Q: The target is the U-box domain of Arabidopsis thaliana U-box domain-containing protein 26.

Target sequence: QIPYHFRCPISLDLMSDPVTISTGQTYDRTSIDSWIAMGNTTCPVTRVALSDFTLIPNHTLRRLIQEWCVANRSN

Starting antibody Fv: VH: QVQLVQSGAEVKKPGSSVKVSCKASGGTDSVNYIHWVRQAPGQGLEYLGYIVMFIGKANYNEKFKGRVTITADKSTSTAYMELSSLRSEDTAVYYCARTDASYDGHDGHYWGQGTMVTVSS VL: DVVMTQSPLSLPVTLGQPASISCRSSQSLLDSDDNIYRYWFQQRPGQSPRRLIYKVSTRDSGVPDRFSGSGSGTDFTLKISRVEAEDVGVYYCMQEENGLQTFGQGTKLEIK

This is the structural model for those sequences.
Amino acid sequence: QIPYHFRCPISLDLMSDPVTISTGQTYDRTSIDSWIAMGNTTCPVTRVALSDFTLIPNHTLRRLIQEWCVANRSN
Amino acid sequence: QVQLVQSGAEVKKPGSSVKVSCKASGGTDSVNYIHWVRQAPGQGLEYLGYIVMFIGKANYNEKFKGRVTITADKSTSTAYMELSSLRSEDTAVYYCARTDASYDGHDGHYWGQGTMVTVSS
Amino acid sequence: DVVMTQSPLSLPVTLGQPASISCRSSQSLLDSDDNIYRYWFQQRPGQSPRRLIYKVSTRDSGVPDRFSGSGSGTDFTLKISRVEAEDVGVYYCMQEENGLQTFGQGTKLEIK
């Protein structure tokens, strides 16, 4: 089972490249990039307008996810 | 308000496949998911899988992986569920259901009317 | 694999009396995040299912306040404080993990 805070709120799957947007919400980069590329200007889960489209890598969360993946490899 | 309209009832022979559609109308421009659930006569609910509509990425109940395919047509807001290698035990009402992304999980909850699929020789 | 076990499977209730349905998940939630996506659904005869409760205890829009949900860990409960005739149907608990849903086997509520 994937911890809920390691999953992307868009794809509902484990994040590989967690990025934080202007609302403070974190998504997988590919998912939020696709959302913005479709012309959306809002945060997917809060629906608040984005002040900009800067994606800030969440290095700590990425490290935690990587550590969780190593600990939970099959066998 | 969101409405989900499913394709009509189907009668199929064993070994064939069926593709059920689910068209969403109304609602907001949100990240949303179409789930597929079936119910054999007199039985409980059985989950098949879901699709993230704008990405087109599907995830499946392991029991059905390899037999079920869920796809989306974003231009028509329609999801499809195809079940292959049909057997008599696949006879069921197939439902689609929509949920929307939100802070605390899935917001909104809408069900289609159901599609009866009968598998018989 | 997660199994959701409901009890009882058949629940005859006298009108106006309380009803309680239990659900047990075969797997506990292991992280500190106890906000479990746990749901209760109602299916009246001949109808599509309808969500009653989400997030363990939050009633969906239009659901009467006589319905309440509670629970933690592996054990969850739906209560109806006073059963009415319109409450006849089958009730399902459900757990969501990574978007994938697992339903209990259902509890048939009948008026005796």

A: All structures and binding effects here are computed predictions, not measurements.

Q: With each chain numbered sequentially, VH Val52 rests against target Ser11. Does Val52Ile improve binding, or is it a liability?

A: It's predicted to be a serious liability. The antibody can no longer be placed reliably on the target, so its contacts are unknown. In these surroundings, there may be little room for another carbon.

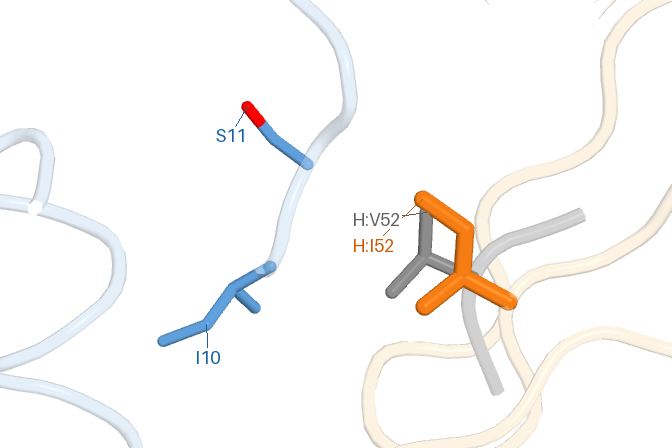
VH Val52Ile near target Ile10 and Ser11, with the old side chain gray, the new one orange and target residues blue. Dashes in these pictures mark polar contacts in a single prediction; a bond that most other predictions lack is treated as absent in the text.

Q: VH Lys57 forms a salt bridge with target Asp13. What's your best estimate of whether Lys57Asn strengthens, weakens or preserves binding?

A: Weakens, by this estimate. The binding geometry is uncertain, but short, neutral asparagine cannot form a salt bridge, which probably accounts for the loss.

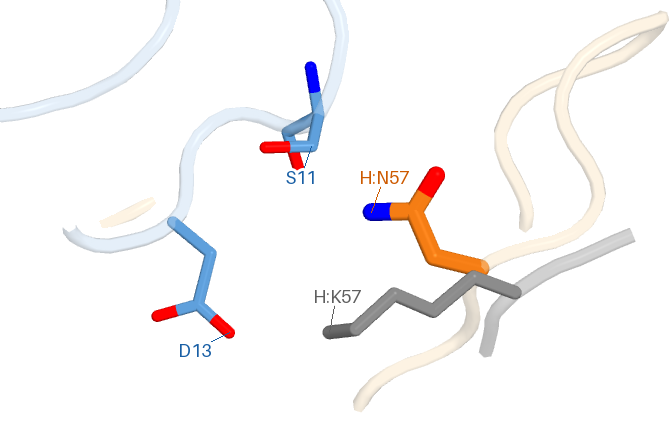
VH Lys57Asn overlaid on the template's pose, near target Ser11 and Asp13.

Q: VH Phe54 contacts target Ile10, Ser34, Trp35 and Met38. Is the Phe54Leu candidate a stronger binder?

A: No, it's expected to bind about as well, so the starting design remains our template. Leucine keeps Ser34 and Trp35, while VH Val52, Ile55 and Lys57 gain packing against target Ile10, Ser11 and Asp13, respectively. Those gains may offset losing the ring.

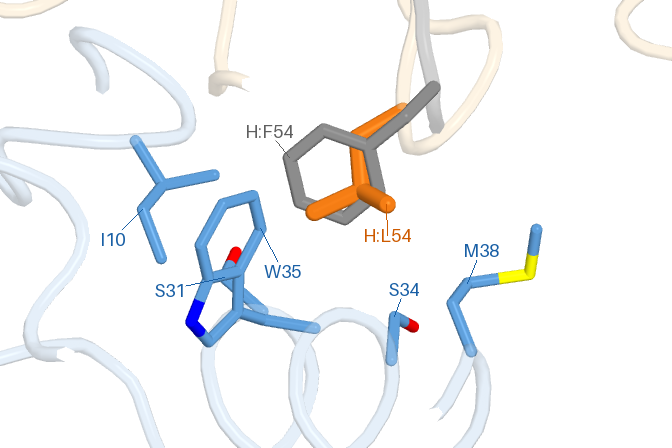
VH Phe54Leu beside target Ile10, Ser34, Trp35 and Met38.

Q: VH Ser30 only grazes target Trp35 and Arg47. Does Ser30Gln help binding or hurt it?

A: It's predicted to hurt badly. No dependable bound arrangement emerges, though glutamine may be too long for this edge of the interface.

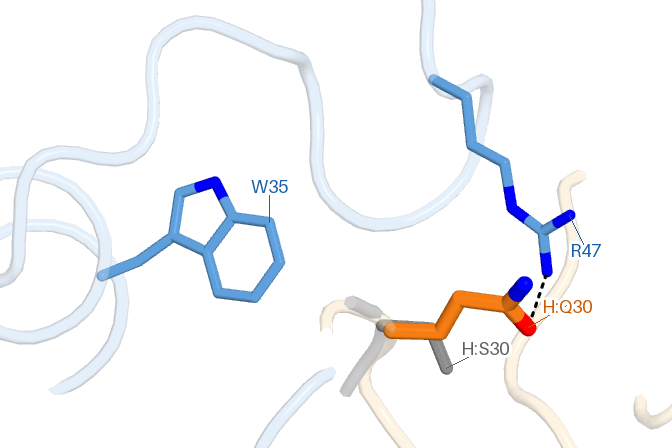
VH Ser30Gln near target Trp35 and Arg47.

Q: VH Ile55 lightly brushes target Ile10, Ser11 and Ser31. Would you estimate that Ile55Leu strengthens, weakens or preserves binding?

A: Strengthens, by this estimate, and the candidate becomes the template. Leucine settles against Ser31 on the target's helix. Moving the branch farther from the backbone probably lets an equally large side chain fit more closely.

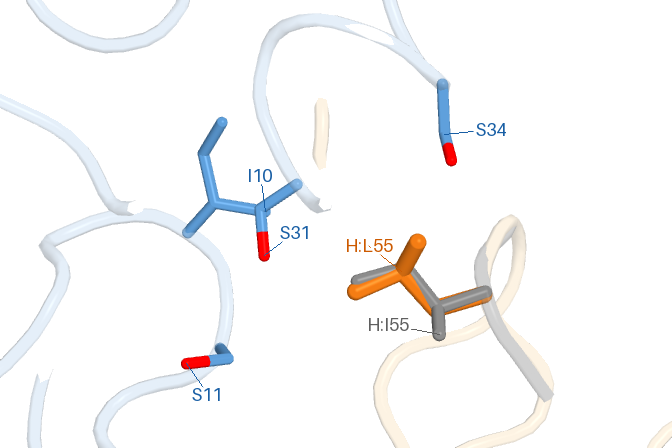
VH Ile55Leu among target Ile10, Ser11, Ser31 and Ser34.

Q: VH Tyr33 hydrogen-bonds to the backbone of target Pro9 and Ile10 and leans on Ile10 and Leu12. VH Phe54 covers the patch around target Trp35. Is Tyr33Trp/Phe54Pro a stronger binder?

A: No, it's predicted to be much weaker, with no trustworthy placement. Losing tyrosine's hydroxyl could break the hydrogen bonds, and proline could distort CDR-H2, but their effects can't be separated.

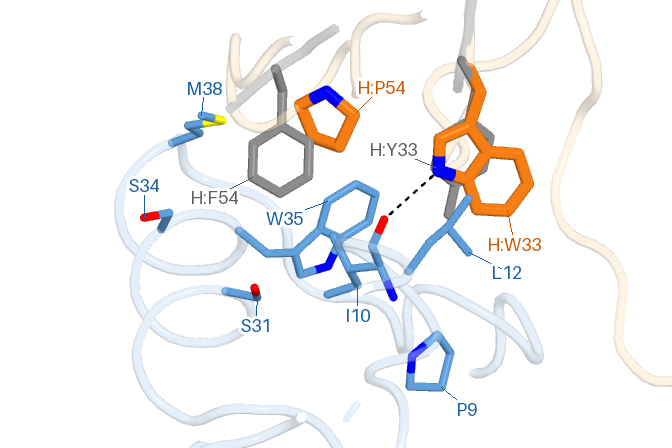
VH Tyr33Trp/Phe54Pro with target Pro9, Ile10, Leu12 and Trp35.

Q: In the template, VH Leu55 meets target Ser31, and VL Glu96 forms a salt bridge with target Arg7. Is VH Leu55Asp/VL Glu96Trp an improvement or a liability?

A: A major liability, as modelled, and the contacts are unresolved. Putting a charge at a packing position or replacing the salt bridge with a bulky ring could each be responsible.

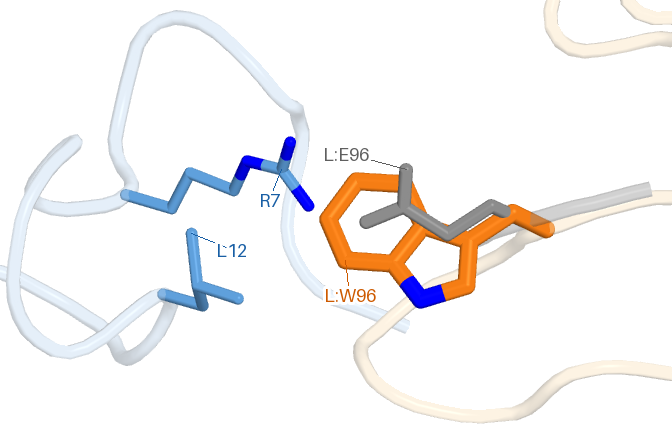
VL Glu96Trp overlaid on the template's pose, near target Arg7 and Leu12.

Q: VH Phe54 still lies against target Ile10, Ser34, Trp35 and Met38. Do you expect Phe54Trp to strengthen, weaken or preserve binding?

A: I expect it to weaken binding greatly. The complex has no well-defined arrangement. Since smaller leucine is tolerated, the double ring probably exceeds the available space.

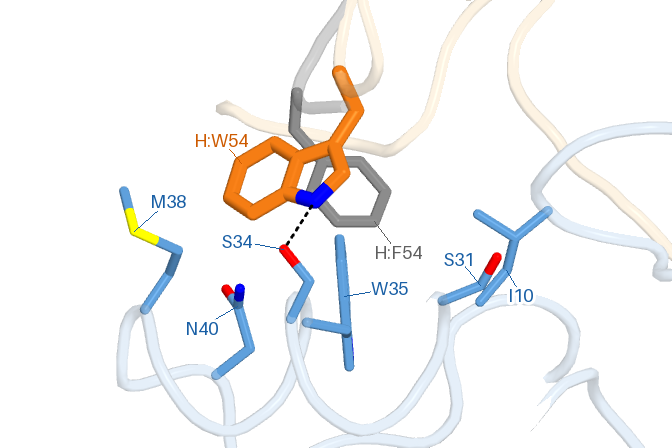
VH Phe54Trp beside target Ile10, Ser34, Trp35 and Met38.

Q: VH Val52 contacts target Ser11, while VL Gly99 scarcely reaches target Arg7 and Leu12. Does VH Val52Leu/VL Gly99Leu bind more strongly?

A: No, predicted binding is far weaker, and the antibody's position is uncertain. Either larger side chain might crowd the interface, and replacing glycine might also restrict CDR-L3's shape.

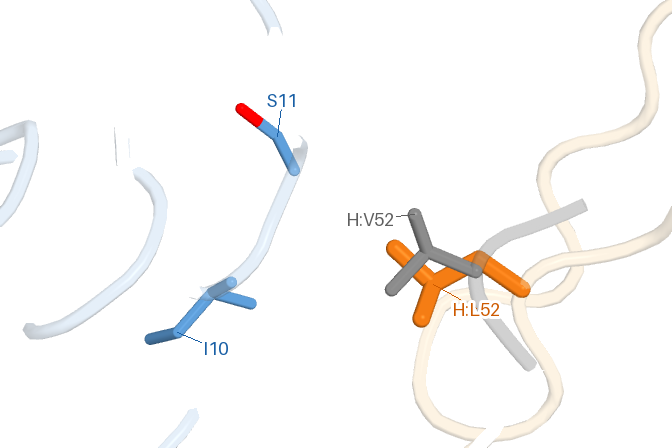
VH Val52Leu near target Ile10 and Ser11.

Q: The backbone of VH Ala101 hydrogen-bonds to target Arg47, and VL Asp31 sits against target Tyr4. Does VH Ala101Leu/VL Asp31Leu improve binding, or is it a liability?

A: It improves predicted binding, and both mutations enter the template. VH Leu101 keeps the hydrogen bond and reaches target Pro9, Ile10, Pro44 and Val45, while VH Tyr103 also gains contact with Val45. VL Leu31 only skims Tyr4. Covering that hydrophobic patch is the likely benefit, though neither mutation is assessed alone.

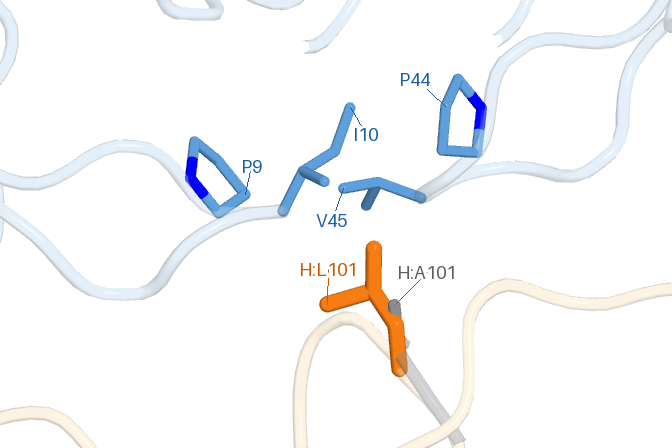
VH Ala101Leu with target Pro9, Ile10, Pro44 and Val45.

Q: VH Val52 now just brushes target Ile10 and Ser11, VH Phe54 covers the target's Trp35 patch, and VH Asp107 forms a salt bridge with target Arg47. What's your estimate for Val52Ile/Phe54Leu/Asp107Ala: stronger, weaker or unchanged?

A: Stronger, by this estimate, so all three are carried forward. Ile52 contacts Ser11, Leu54 contacts target Ser34 and Trp35, and Ala107 has no lasting partner. VH Leu55 gains Ile10 and Ser11, and VL Asn98 hydrogen-bonds to target Arg7 in place of VL Tyr37. VH Tyr33 loses its packing with Ile10, and VH Tyr50 its hydrogen bond to Ser11's backbone.

Val52Ile alone fares badly and Phe54Leu alone is neutral, so context matters. Perhaps the smaller residue at VH 54 makes room for isoleucine, but no single mutation can take the credit.

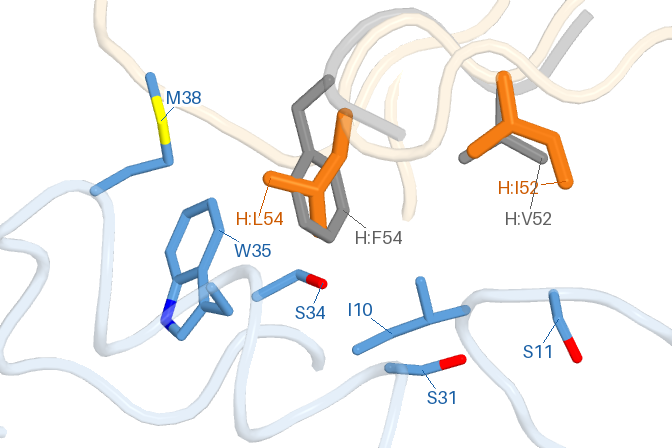
VH Val52Ile/Phe54Leu with target Ile10, Ser11, Ser34 and Trp35.

Q: VH Asp29 has marginal contact with target Asn40, and VH Tyr33 hydrogen-bonds to the backbone of target Pro9 and Ile10. Is Asp29Tyr/Tyr33Pro a stronger binder?

A: No, it's predicted to be far weaker. Tyr29 merely grazes target Trp35, and Pro33 target Leu12. VH Ile52 gains Leu12, but VH Leu101 loses target Ile10, Pro44 and Val45. The missing hydrogen bonds may loosen nearby packing, although Asp29Tyr could contribute.

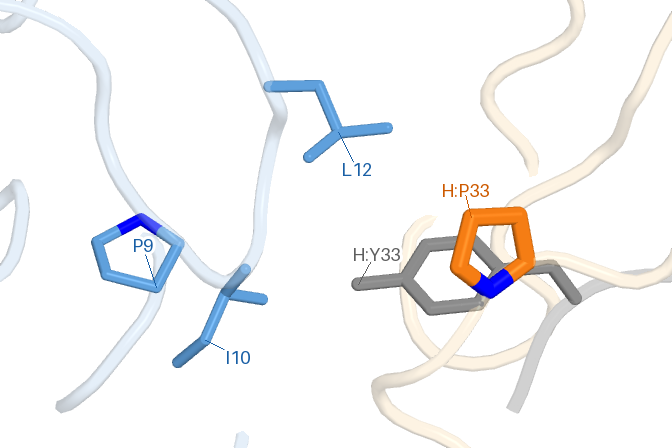
VH Tyr33Pro near target Pro9, Ile10 and Leu12.

Q: VH Tyr50 rests on target Leu12, and VH Leu54 on target Ser34 and Trp35. Is Tyr50Lys/Leu54Val a help or a liability?

A: A large predicted liability, with no reliable picture of the contacts. Lysine may suit hydrophobic Leu12 poorly, and valine may be too short to reach the helix.

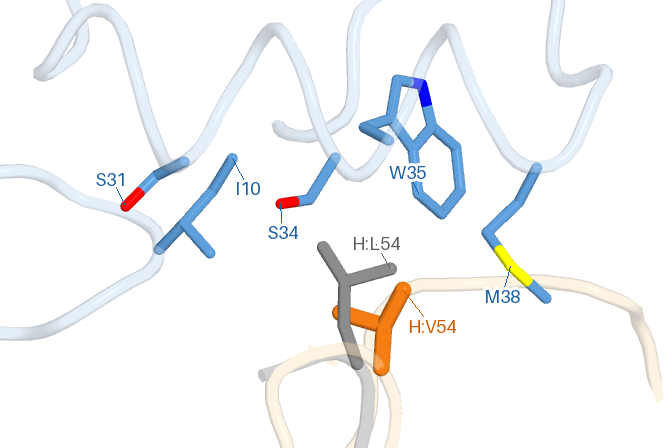
VH Leu54Val overlaid on the template's pose, near target Ser34, Trp35 and Met38.

Q: VH Ser30 skims target Trp35 and Arg47, while VH Leu54 meets target Ser34 and Trp35. Would you estimate that Ser30Thr/Leu54His strengthens, weakens or preserves binding?

A: Weakens it sharply, by this estimate. Thr30 stays peripheral. His54 contacts target Ser34, Trp35 and Met38 and hydrogen-bonds to Ser31's backbone, but the antibody shifts. VH Tyr33 loses its bond to target Pro9, and VH Tyr50 and Leu55 lose target Leu12 and Ile10, respectively. The new polar contact apparently doesn't repay those losses.

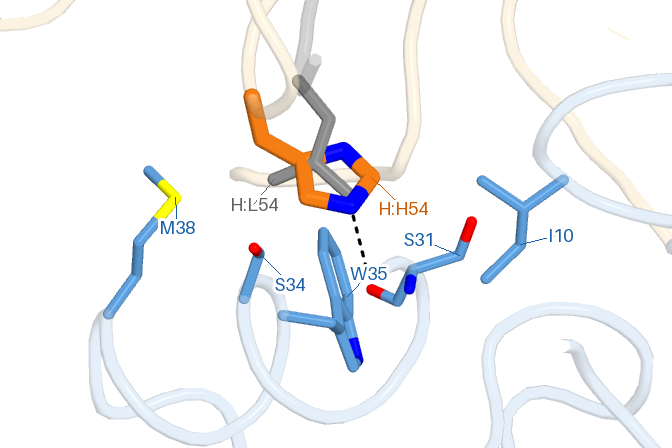
VH Leu54His with target Ser31, Ser34, Trp35 and Met38.

Q: VH Ser30 lies at the fringe of target Trp35 and Arg47, and VL Glu97 hardly touches target Gln1. Is VH Ser30Val/VL Glu97Asp a stronger binder?

A: No, it's expected to bind about as well, and the template stays. Val30 contacts Arg47, Asp97 brushes target Arg7, and VL Tyr37 gains target Tyr4. These contacts seem to add little.

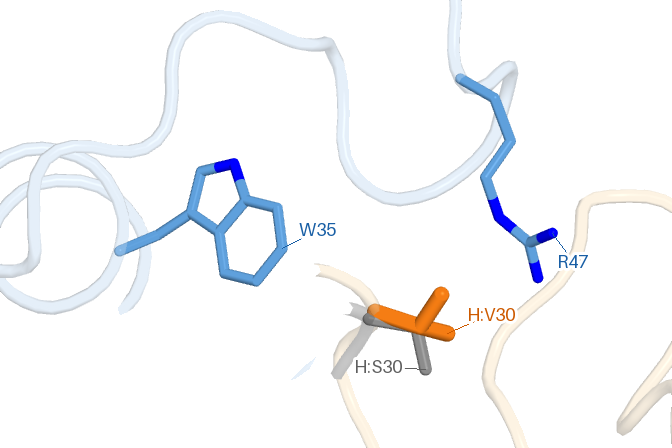
VH Ser30Val beside target Trp35 and Arg47.

Q: VH Val31 nestles among target Ile10, Trp35 and Pro44. Does Val31Ile improve binding, or is it a liability?

A: It's a predicted liability. Isoleucine keeps the same partners and VL Tyr37 gains target Tyr4, so the contacts don't explain the drop. Valine may already fill the space.

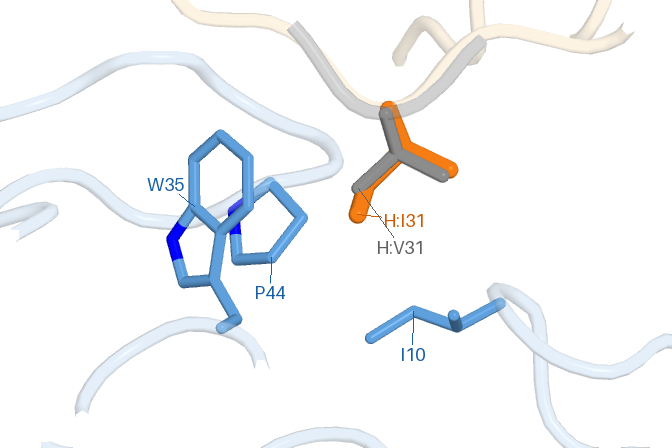
VH Val31Ile among target Ile10, Trp35 and Pro44.

Q: VH Ser102 grazes target Val45, VH Tyr103 presses against it, and VL Leu31 brushes target Tyr4. Do you estimate that VH Ser102Thr/VH Tyr103Leu/VL Leu31Asp strengthens, weakens or preserves binding?

A: Preserves it, by this estimate, leaving the template unchanged. Thr102 lightly touches target Val45 and Arg47. Leu103 contacts target Val45 and Thr46 and forms a backbone-to-backbone hydrogen bond with Val45, while VL Asp31 has no steady partner. These positions appear tolerant, unless opposing effects cancel.

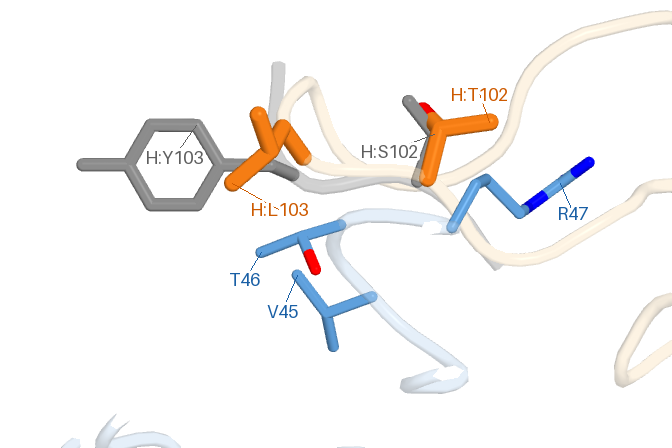
VH Ser102Thr/Tyr103Leu near target Val45, Thr46 and Arg47.

Q: VH Lys57 pairs with target Asp13, while VH Asp100 and VL Gly99 just reach target Arg47 and Leu12, respectively. Is VH Lys57Arg/VH Asp100Tyr/VL Gly99Leu a stronger binder?

A: No, it's predicted to be much weaker. Arg57 keeps the salt bridge and hydrogen-bonds to target Ser11's backbone, Tyr100 meets Arg47, and Leu99 contacts target Tyr4, Arg7 and Leu12. However, VH Val31 loses packing with target Pro44, as does VL Asn98 with Arg7. Added bulk may disturb the fit. Both candidates containing Gly99Leu fare badly, though neither isolates it.

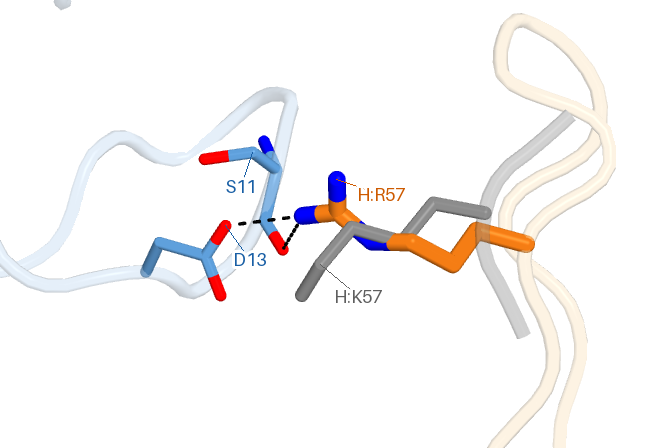
VH Lys57Arg near target Ser11 and Asp13.

Q: Which design is best overall?

A: The template carrying VH Val52Ile/Phe54Leu/Ile55Leu/Ala101Leu/Asp107Ala and VL Asp31Leu. It's predicted to bind far better than the start, with a confidently modelled interface.

Its sequence: VH: QVQLVQSGAEVKKPGSSVKVSCKASGGTDSVNYIHWVRQAPGQGLEYLGYIIMLLGKANYNEKFKGRVTITADKSTSTAYMELSSLRSEDTAVYYCARTDLSYDGHAGHYWGQGTMVTVSS VL: DVVMTQSPLSLPVTLGQPASISCRSSQSLLLSDDNIYRYWFQQRPGQSPRRLIYKVSTRDSGVPDRFSGSGSGTDFTLKISRVEAEDVGVYYCMQEENGLQTFGQGTKLEIK

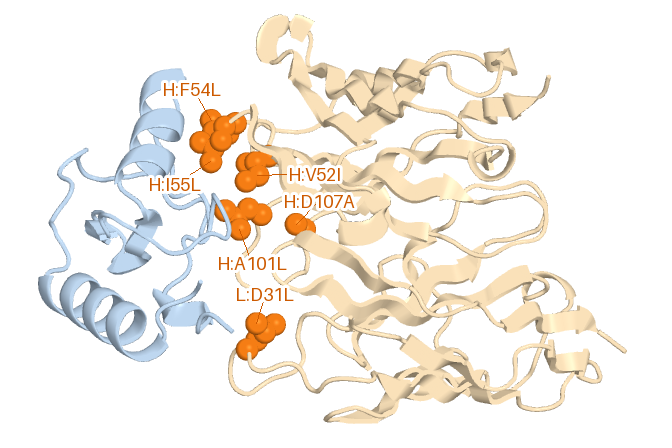
The whole final complex, with the target pale blue, the binder pale orange and side chains that differ from the start as orange spheres.

Q: What does this target want from a binder?

A: The predictions favor closely fitted aliphatic side chains on its hydrophobic surface. VH Leu101 covers target Pro9, Ile10, Pro44 and Val45, and VH Val31 sits among Ile10, Trp35 and Pro44. VH Leu54 and Leu55 meet the target's helix, while isoleucine at VH 52 is favored only in combination with other mutations.

They also favor keeping VH Tyr33's hydrogen bonds to the target backbone, VH Tyr50's ring against target Leu12, VH Lys57's positive charge at target Asp13, and polar VL Asn98 at target Arg7. The salt bridge to target Arg47 appears dispensable in this setting.

They disfavor glutamine at VH 30, isoleucine at VH 31, tryptophan at VH 54 and asparagine at VH 57. Less certainly, because these come with other mutations, they argue against replacing VH Tyr33, putting proline, valine or histidine at VH 54, adding charge at VH 50 or 55, and enlarging VL Gly99. Extra contacts seem to help only when the surrounding fit survives.